Mutating an antibody Fv against a HalOD1 domain

The target is a HalOD1 output domain-containing protein from Natrinema: MTKNENGRIHRFDSIADETPTEAVIRSHASLRDKQPIDLSPLADAIPCNALNALVNTGDEVTVTFTYEGTQTTVHGDGEIVIHEPA

The starting Fv, numbered sequentially along each chain, is: VH: QVQLQQSGAEVKKPGESLKISCKGSGYDFTVSFIGWVRQMPGKGLEWMGIILPGADYIRYSPSFQGQVTISADKSISTAYMQWSSLKASDTAMYYCARSRNYGGITVRSYDDDPFEIWGQGTMVTVSS VL: DIQMTQSPSTLSASVGDRVTITCRASQSISSGLAWYQQKPGKAPKLLIYQASTLQSGVPSRFSGSESGTEFTLTISSLQPDDFATYYCQQQFSEPLTFGQGTKLEIK

Here is the predicted structure of the unmutated complex.
């Protein structure tokens, strides 16, 4: 049952020497208070080498996909935005 | 202006090799998907596969796996489709298309308008 | 593989008519559906992506809707330029299958 049409937005920043793939996994694990091994395989949502290559192209690039029931957006500047549906 | 220019029509015999090209301009070639579509004479559209040139990431439809090779040369913003040994059944129009979306994945960048653009097609005729 | 069943195969209509073309997916594809227009000798042209979003430059008489696994392309008032073949394509899961096409002919 949903009562909120706007959903929830969570923002995370990448950390030094972290790949975009690693940042996505860490952000989702943190959001859910879980270990990375308890998440669904990220590779099932997006090819990890493609995610890393695209995001590292430049600061203006964003990549959006569905992961763990959320819309996840990865920014070239290192920001991870997780939008939980209402 | 985003454009895809495909190489010219080809007339070939069975058993010959062929490489056709799709040159992108007006956008960052490395951050867009290039899909390939076949249309046999009088028939519908068939998805053949896709490449993401910036990641050297290539996927094929099972119907075309092992029958064609998709590649790209980023230095000249060009994608390719290649046959090592053509068959008469390869006679078709071949299109390339640039898109921001693949399989639920959306890529946006500074230069992402329009969402999808098609090349003009390359007619390949294979006959004895 | 996800099958896309398009109906009707051929549709005869007059200028000014309201036209509806349907695609049914064999399983859920969320909103991952595109509609294309193709004229003889020309490349396909994207009309609608993500089931209902018009591509820039497409006339507003074109619209898309979805209900479950059924997707509909509607042309609210048919114009002479609209006589063409229309394809749907699911863009959710490989292979990115097309419907078989609907040829829209002048009556």
């Amino acid at each position: 049952m949903t009562k909120n049409e706007n959903g929830r937005i969570h923002r995370f920043d990448s950390i030094a020497d972290e790949t975009p793939t690693e940042a996505v996994i860490r952000s989702h694990a943190s959001l859910r208070d879980k270990q990375p091994i308890d998440l669904s395989p990220l590779a099932d949502a997006i090819p990890c080498n493609a995610l890393n290559a695209l995001v590292n192209t430049g600061d203006e690039v964003t990549v959006t996909f569905t992961y763990e029931g959320t819309q996840t957006t990865v920014h070239g500047d290192g920001e991870i935005v997780i939008h939980e549906p209402a | 202006q985003v454009q895809l220019q495909q190489s010219g029509a080809e007339v070939k015999k069975p058993g010959e090799s062929l490489k056709i090209s799709c040159k992108g301009s007006g956008y960052d070639f490395t951050v867009s998907f290039i899909g390939w579509v076949r249309q046999m004479p009088g028939k519908g559209l068939e998805w053949m596969g896709i490449i993401l040139p910036g990641a050297d990431y290539i996927r094929y439809s099972p119907s075309f796996q092992g029958q064609v090779t998709i590649s790209a040369d980023k230095s000249i913003s060009t994608a390719y489709m290649q046959w090592s040994s053509l068959k008469a059944s390869d006679t078709a129009m071949y299109y390339c298309a640039r898109s921001r979306n693949y399989g639920g994945i959306t890529v946006r960048s500074y230069d992402d308008d329009p969402f999808e653009i098609w090349g003009q097609g390359t007619m390949v005729t294979v006959s004895s | 593989d996800i099958q896309m069943t398009q109906s009707p195969s051929t549709l005869s209509a007059s200028v000014g008519d309201r036209v509806t073309i349907t695609c049914r997916a064999s399983q859920s594809i969320s909103s991952g559906l595109a509609w294309y227009q193709q004229k003889p000798g020309k490349a396909p042209k994207l009309l609608i992506y993500q089931a209902s979003t018009l591509q820039s430059g497409v006339p507003s008489r074109f619209s898309g809707s979805e209900s479950g696994t059924e997707f509909t392309l509607t042309i609210s008032s048919l114009q002479p330029d609209d006589f063409a073949t229309y394809y749907c394509q699911q863009q959710f899961s490989e292979p990115l299958t097309f419907g078989q096409g609907t040829k829209l002919e002048i009556k």

All structures and outcomes here are predicted rather than measured, so real binding may differ.

1. The first variant is heavy V31M/G104N/T106F/Y110S. Originally, V31 packs against target L54 and T57, G104 grazes target T64 and F65, T106 forms a backbone hydrogen bond with target T64, and Y110 rests on target E60. The variant underperforms the starting design by a wide margin in silico. No reliable pose emerges, so the loss cannot be traced to one mutation.

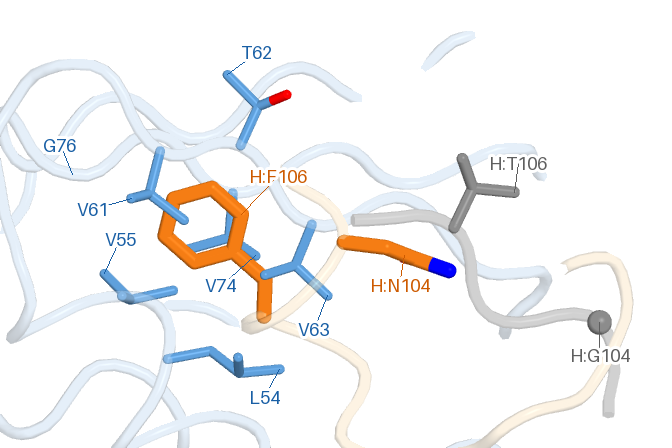
Heavy T106F and G104N overlaid on the earlier pose near target V61, T62 and V63, with old side chains gray, new ones orange and target residues blue. Only one of the repeated predictions is pictured each time, with dashes for its possible hydrogen bonds; a bond that most other predictions lack is treated as absent in the text.

2. Heavy D28Y/L52K changes an aspartate that brushes target T57 and a leucine that packs against target L54. In silico, it underperforms badly and cannot be placed with confidence. One possible cause is the cost of putting a charged lysine against a hydrophobic helix residue.

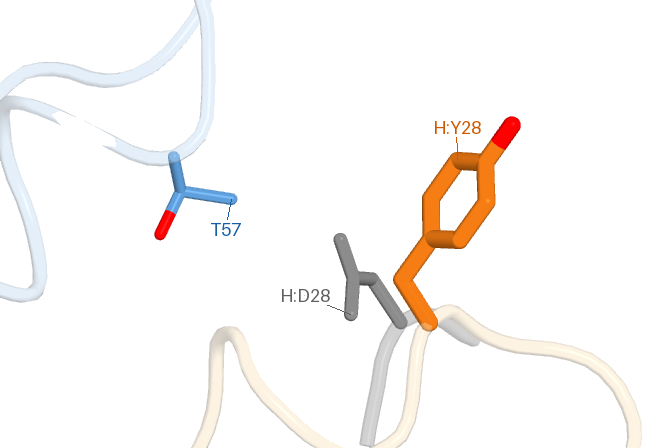
Heavy D28Y overlaid on the earlier pose beside target T57.

3. Heavy I105M/T106N alters neighbors in CDR-H3: I105 contacts target I46, and T106 pairs with the backbone of target T64. This variant also underperforms heavily, with no dependable pose. Both original residues are beta-branched and favor an extended backbone, so replacing them may unsettle the pairing with the target's strand.

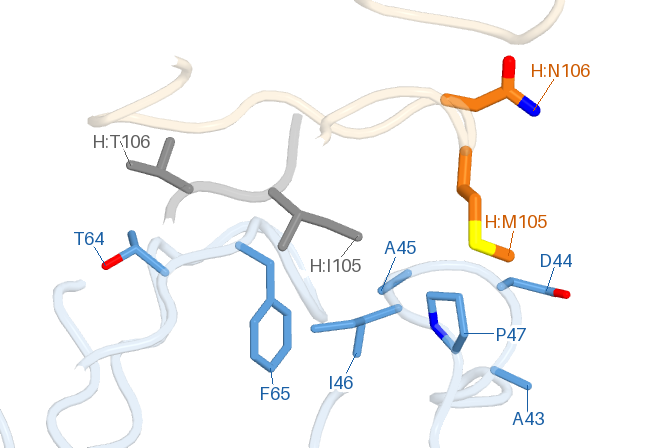
Heavy I105M and T106N overlaid on the earlier pose near target I46, P47 and T64.

4. Heavy S109V/Y110K replaces a serine that skims target E60 and V61 and the tyrosine lying against E60. It outperforms the starting design in silico and becomes the running best. V109 makes the same faint contacts, while K110 gains a backbone hydrogen bond with target E60. Valine's preference for strands may help extend the pairing, and lysine may suit the acidic surroundings, though no salt bridge is seen.

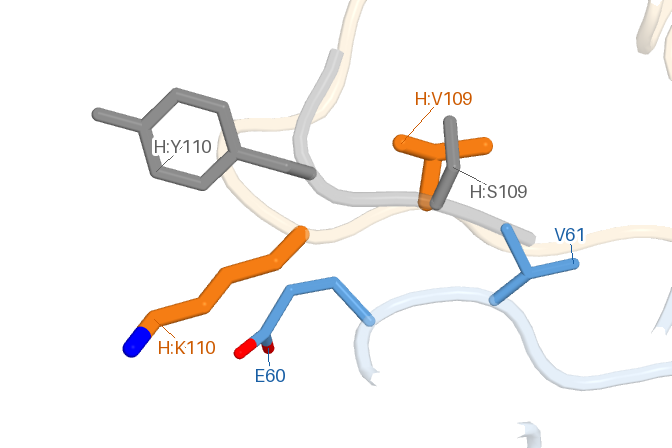
Heavy S109V and Y110K beside target E60 and V61.

5. In heavy G54V/R108I, the glycine scarcely reaches target A53, and the arginine hydrogen-bonds to target T62 backbone to backbone. The variant outperforms the running best, and both mutations are carried forward. V54 now packs against target A53 and L54, while I108 keeps the backbone bond. Added hydrophobic contact with the helix is a plausible reason, although the mutations are not tested separately.

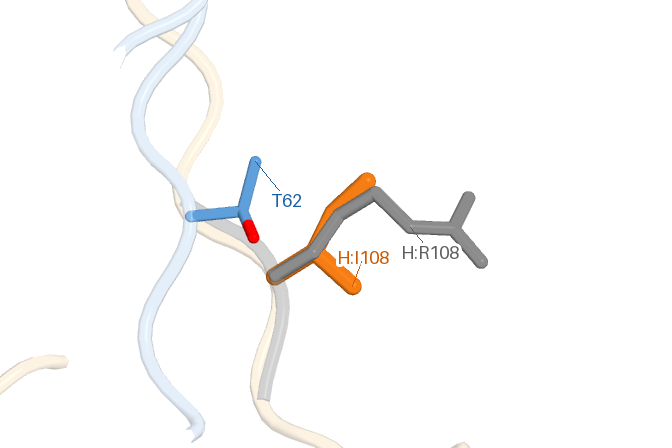
Heavy R108I beside target T62.

6. Heavy I105L/I108A/V109Y/K110I changes the residues touching target I46, T62 and E60, including the backbone partners of the last two. It underperforms severely in silico, and its pose is uncertain. So many changes along the paired segment may disrupt its shape, but there are no trustworthy contacts to confirm this.

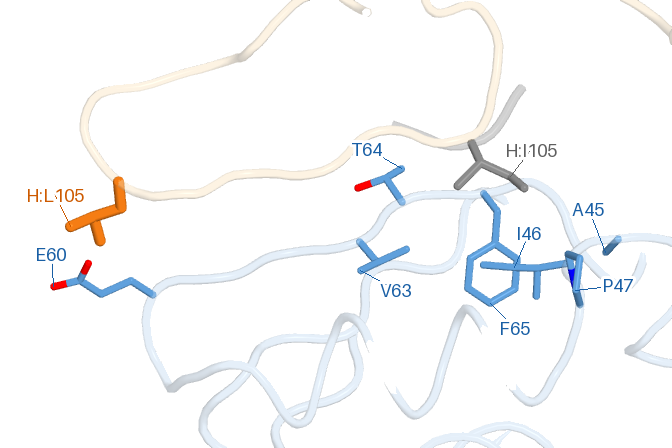
Heavy I105L overlaid on the earlier pose near target I46, P47 and F65.

7. Next comes heavy D28E/V31P/T106R/V107T. D28 and V31 lie by target T57, V31 and V107 pack against target L54, and T106 pairs with target T64. The result greatly underperforms the running best. R106 now bonds with target T62 and V63, and T107 moves onto target T64, suggesting that the loop has slipped along the strand. P31 only grazes target L54 and E28 loses contact, so the helix appears less well covered, despite a new contact between heavy L52 and target A50.

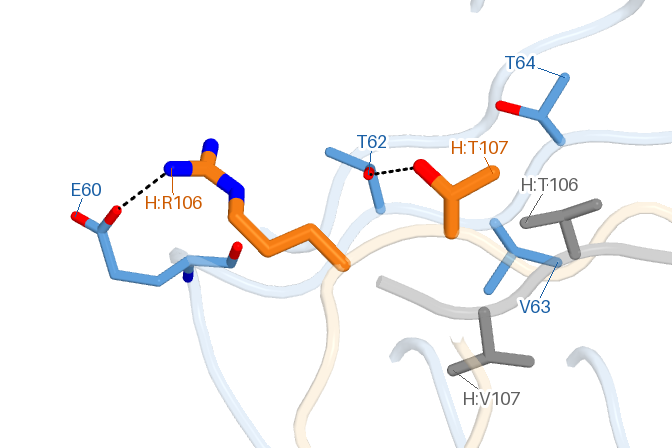
Heavy T106R and V107T near target T62, V63 and T64, with the old binder overlaid on the new pose.

8. Heavy L52S/G104S replaces the leucine on target L54 and the glycine that skims target T64, F65 and T66. This pair underperforms in silico. S104 packs against target T66 and hydrogen-bonds to its backbone, but S52 makes no lasting contact, and heavy V31 also loses target L54. The lost hydrophobic packing probably outweighs the new polar contact.

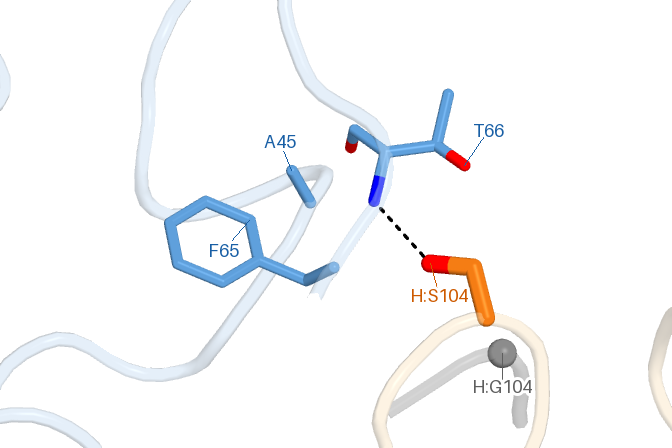
Heavy G104S near target A45, F65 and T66.

9. Heavy I108L/K110D changes the backbone partners of target T62 and E60. The variant is about level with the running best and is not kept. L108 retains its bond, whereas D110 only brushes target E60. That the lost bond and reversed charge cost so little suggests that this end of the pairing is forgiving.

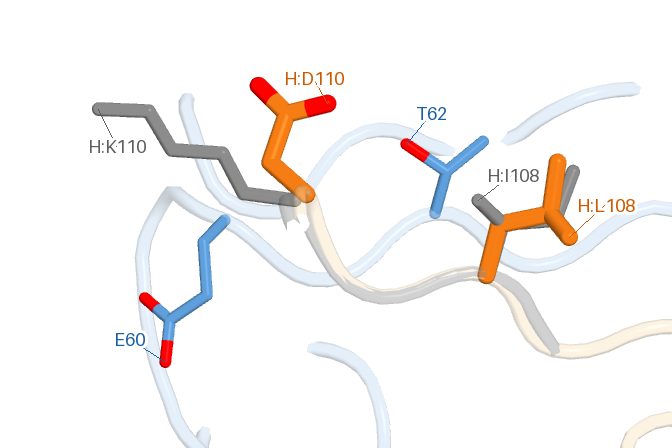
Heavy I108L and K110D beside target E60 and T62.

10. Heavy A55L/V109R enlarges an alanine packed against target A50 and a valine in faint contact with target E60. In silico, it underperforms by a large margin. L55 reaches target N49, A50 and A53, and R109 lies against target V61, but heavy V54 loses target L54. The bulkier side chains may push the binder out of its close fit despite touching more residues.

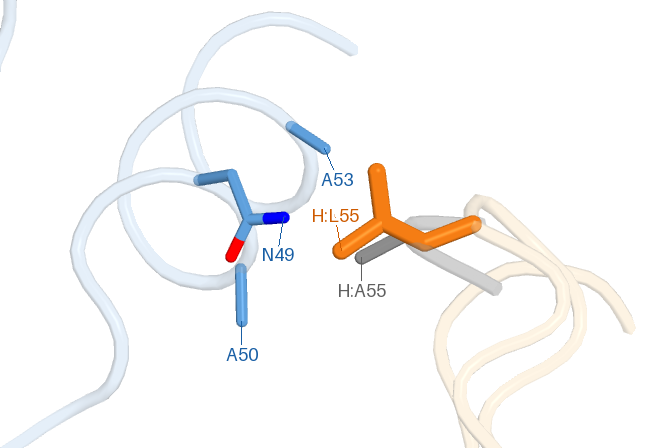
Heavy A55L against target N49, A50 and A53.

11. Heavy L52V/G104V revisits the leucine on target L54 and the glycine near target T64 to T66. It strongly underperforms the running best. V52 still meets target L54 and V104 packs against target T66, while heavy K110 stops packing on target E60. These modest shifts do not explain so large a loss.

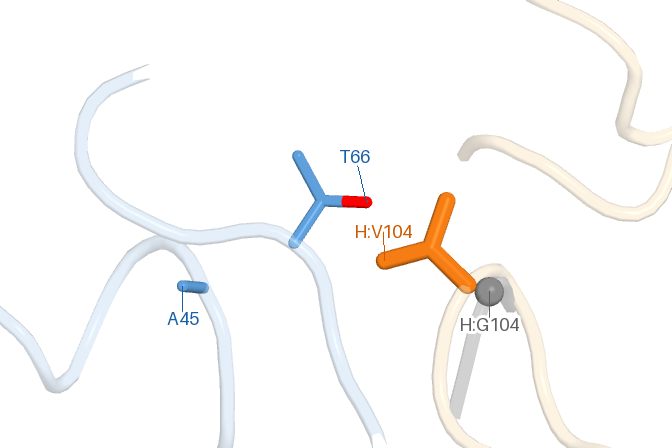
Heavy G104V near target A45 and T66.

12. Heavy I105L/I108R changes the isoleucine on target I46 and restores arginine opposite target T62. The two designs finish roughly even in silico, so the running best stays. L105 spreads across target I46, P47, A50, V63 and F65, and R108 keeps the backbone bond. Heavy L52 gains target A50, but heavy V54 and A55 lose target L54 and A50, respectively, so the gains and losses may cancel.

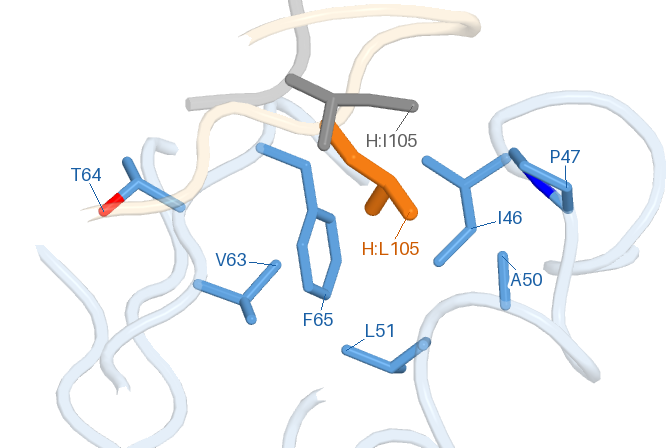
Heavy I105L among target I46, P47, A50, V63 and F65.

13. Heavy D28Y/V31L mutates the aspartate near target T57 and the valine spanning target L54 and T57. Performance is essentially unchanged, and neither mutation is adopted. Y28 has no stable contact, and L31 keeps only T57. Since D28Y is tolerated here, L52K becomes the likelier cause of the loss in variant 2.

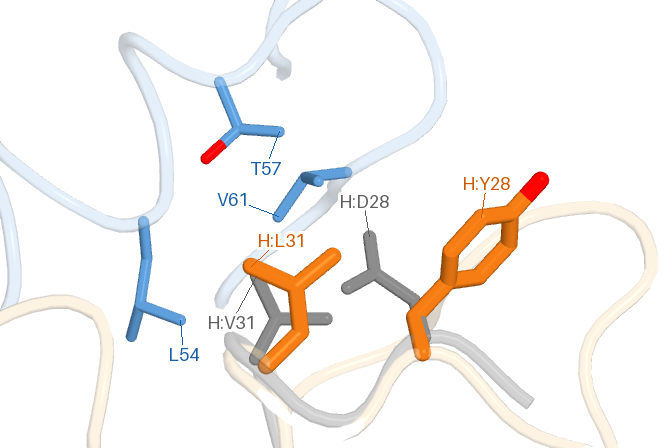
Heavy V31L and D28Y near target L54, T57 and V61.

14. Heavy G104T/I108L changes the glycine beside target T64 to T66 and the backbone partner of target T62. It about matches the running best in silico and is set aside. T104 packs against target T66 and bonds to its backbone, and L108 preserves the pairing. Position 104 can therefore take a branched side chain, which hints that the changes at heavy L52 hurt variants 8 and 11.

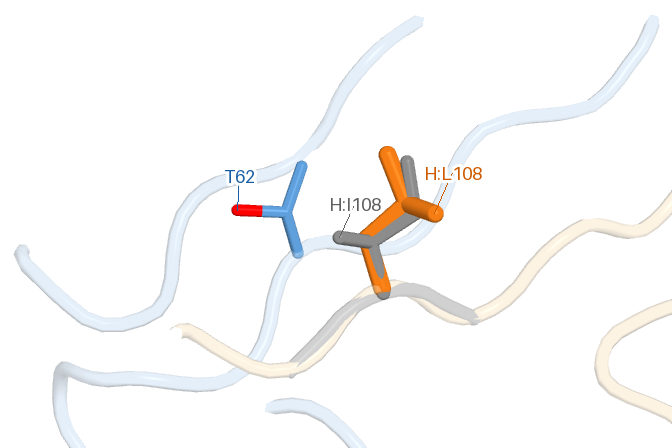
Heavy I108L beside target T62.

15. In heavy D28N/V107R, the aspartate skims target T57 and the valine packs against target L54. The variant underperforms sharply. N28 still brushes T57, R107 touches target L54 and V61, and heavy L52 gains target A50. However, heavy V54 loses target L54, and heavy K110 loses both its bond and its packing with target E60. A long, charged side chain probably fits poorly between these hydrophobic residues and displaces its neighbors.

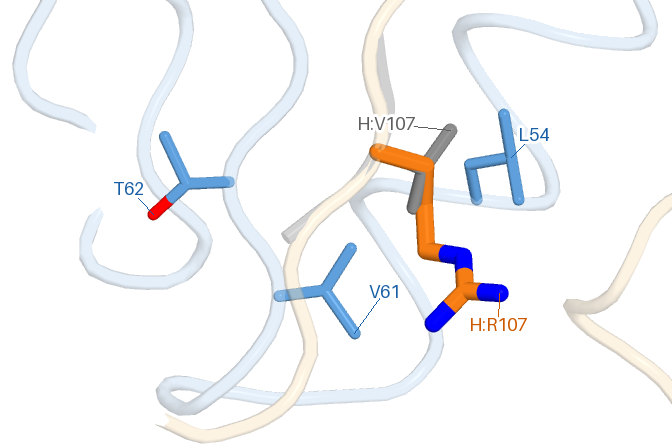
Heavy V107R near target L54, V61 and T62.

16. Heavy D28T/R100P/N101R/F115E changes the aspartate near target T57 and three CDR-H3 residues with no stable target contact. In silico, it outperforms the running best and takes its place. None of the new residues holds a contact with the target, but heavy V109 now packs against target E60. The gain may be indirect, perhaps through proline restricting the loop's shape, and no single mutation can be credited.

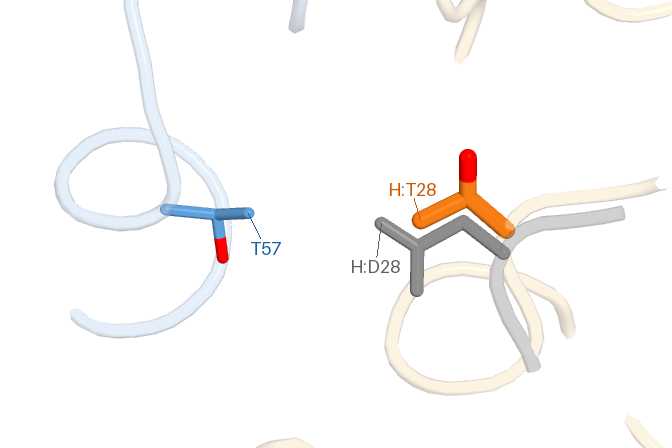
Heavy D28T near target T57.

17. Heavy G104Y/I108L again replaces the glycine skimming target T64 to T66 and the isoleucine paired with target T62. It neither outperforms nor underperforms appreciably, so the running best stands. Y104 makes the same faint contacts, and L108 keeps the backbone bond. The aromatic ring apparently finds no pocket to fill.

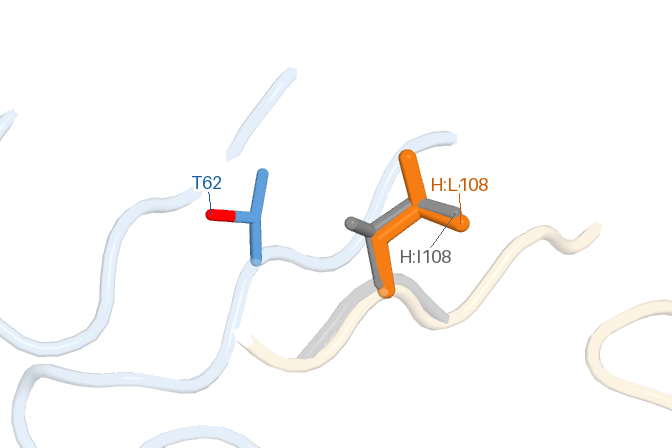
Heavy I108L next to target T62.

18. Heavy L52F/I105V/I108F/V109L changes residues that contact target L54, I46, T62 and E60, respectively. The variant underperforms the running best in silico. All those contacts persist, while F52 adds target A50, F108 adds packing on target T62, and L109 adds target V61. The contacts do not account for the loss, though the larger rings may strain the fit.

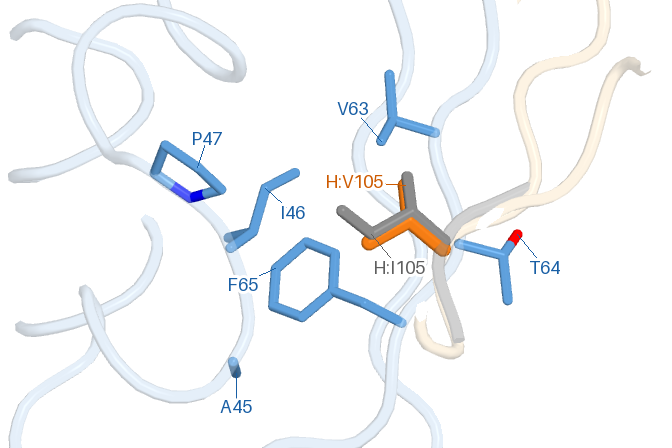
Heavy I105V near target I46, P47, V63 and F65.

The overall best is variant 16, which carries heavy D28T/G54V/R100P/N101R/R108I/S109V/Y110K/F115E and an unchanged light chain. It far outperforms the starting design in silico and has a confidently predicted interface. Its sequence is: VH: QVQLQQSGAEVKKPGESLKISCKGSGYTFTVSFIGWVRQMPGKGLEWMGIILPVADYIRYSPSFQGQVTISADKSISTAYMQWSSLKASDTAMYYCARSPRYGGITVIVKDDDPEEIWGQGTMVTVSS VL: DIQMTQSPSTLSASVGDRVTITCRASQSISSGLAWYQQKPGKAPKLLIYQASTLQSGVPSRFSGSESGTEFTLTISSLQPDDFATYYCQQQFSEPLTFGQGTKLEIK

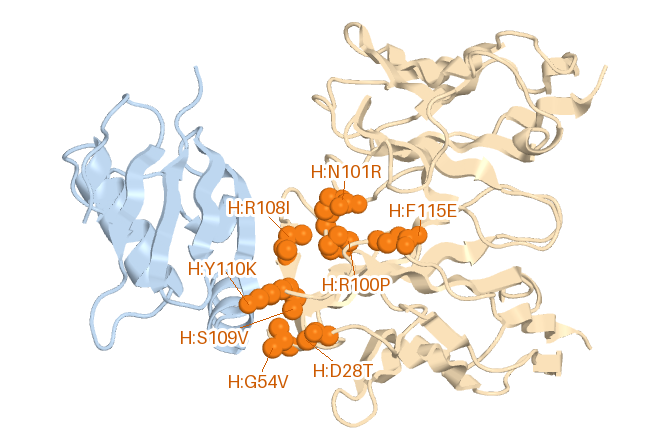
The final complex, with the target pale blue, the binder pale orange and side chains that differ from the start shown as orange spheres.

The predictions favor a binder that pairs with the target's strand while covering the adjacent helix with modestly sized hydrophobic side chains. Heavy T106, I108 and K110 make backbone bonds with target T64, T62 and E60. Threonine is preferred at 106, as every variant replacing it fares far worse, while 108 accepts isoleucine, leucine or arginine. The best design has valine and lysine at heavy 109 and 110, although 110 can tolerate aspartate.

Around target L54, the predictions favor leucine at heavy 52, valine at heavy 54 and 107, and valine or leucine at heavy 31. Heavy A55 and Y57 cover target A50 and P47, and heavy 105 suits isoleucine or leucine against target I46. Heavy 28 and 104 are permissive, and residues that support CDR-H3 without touching the target are worth exploring.

The predictions argue against replacing heavy L52, putting polar or charged residues at heavy 107, shifting the strand pairing, or adding bulk that loosens the packing around target L54, although these lessons all come from combined mutations.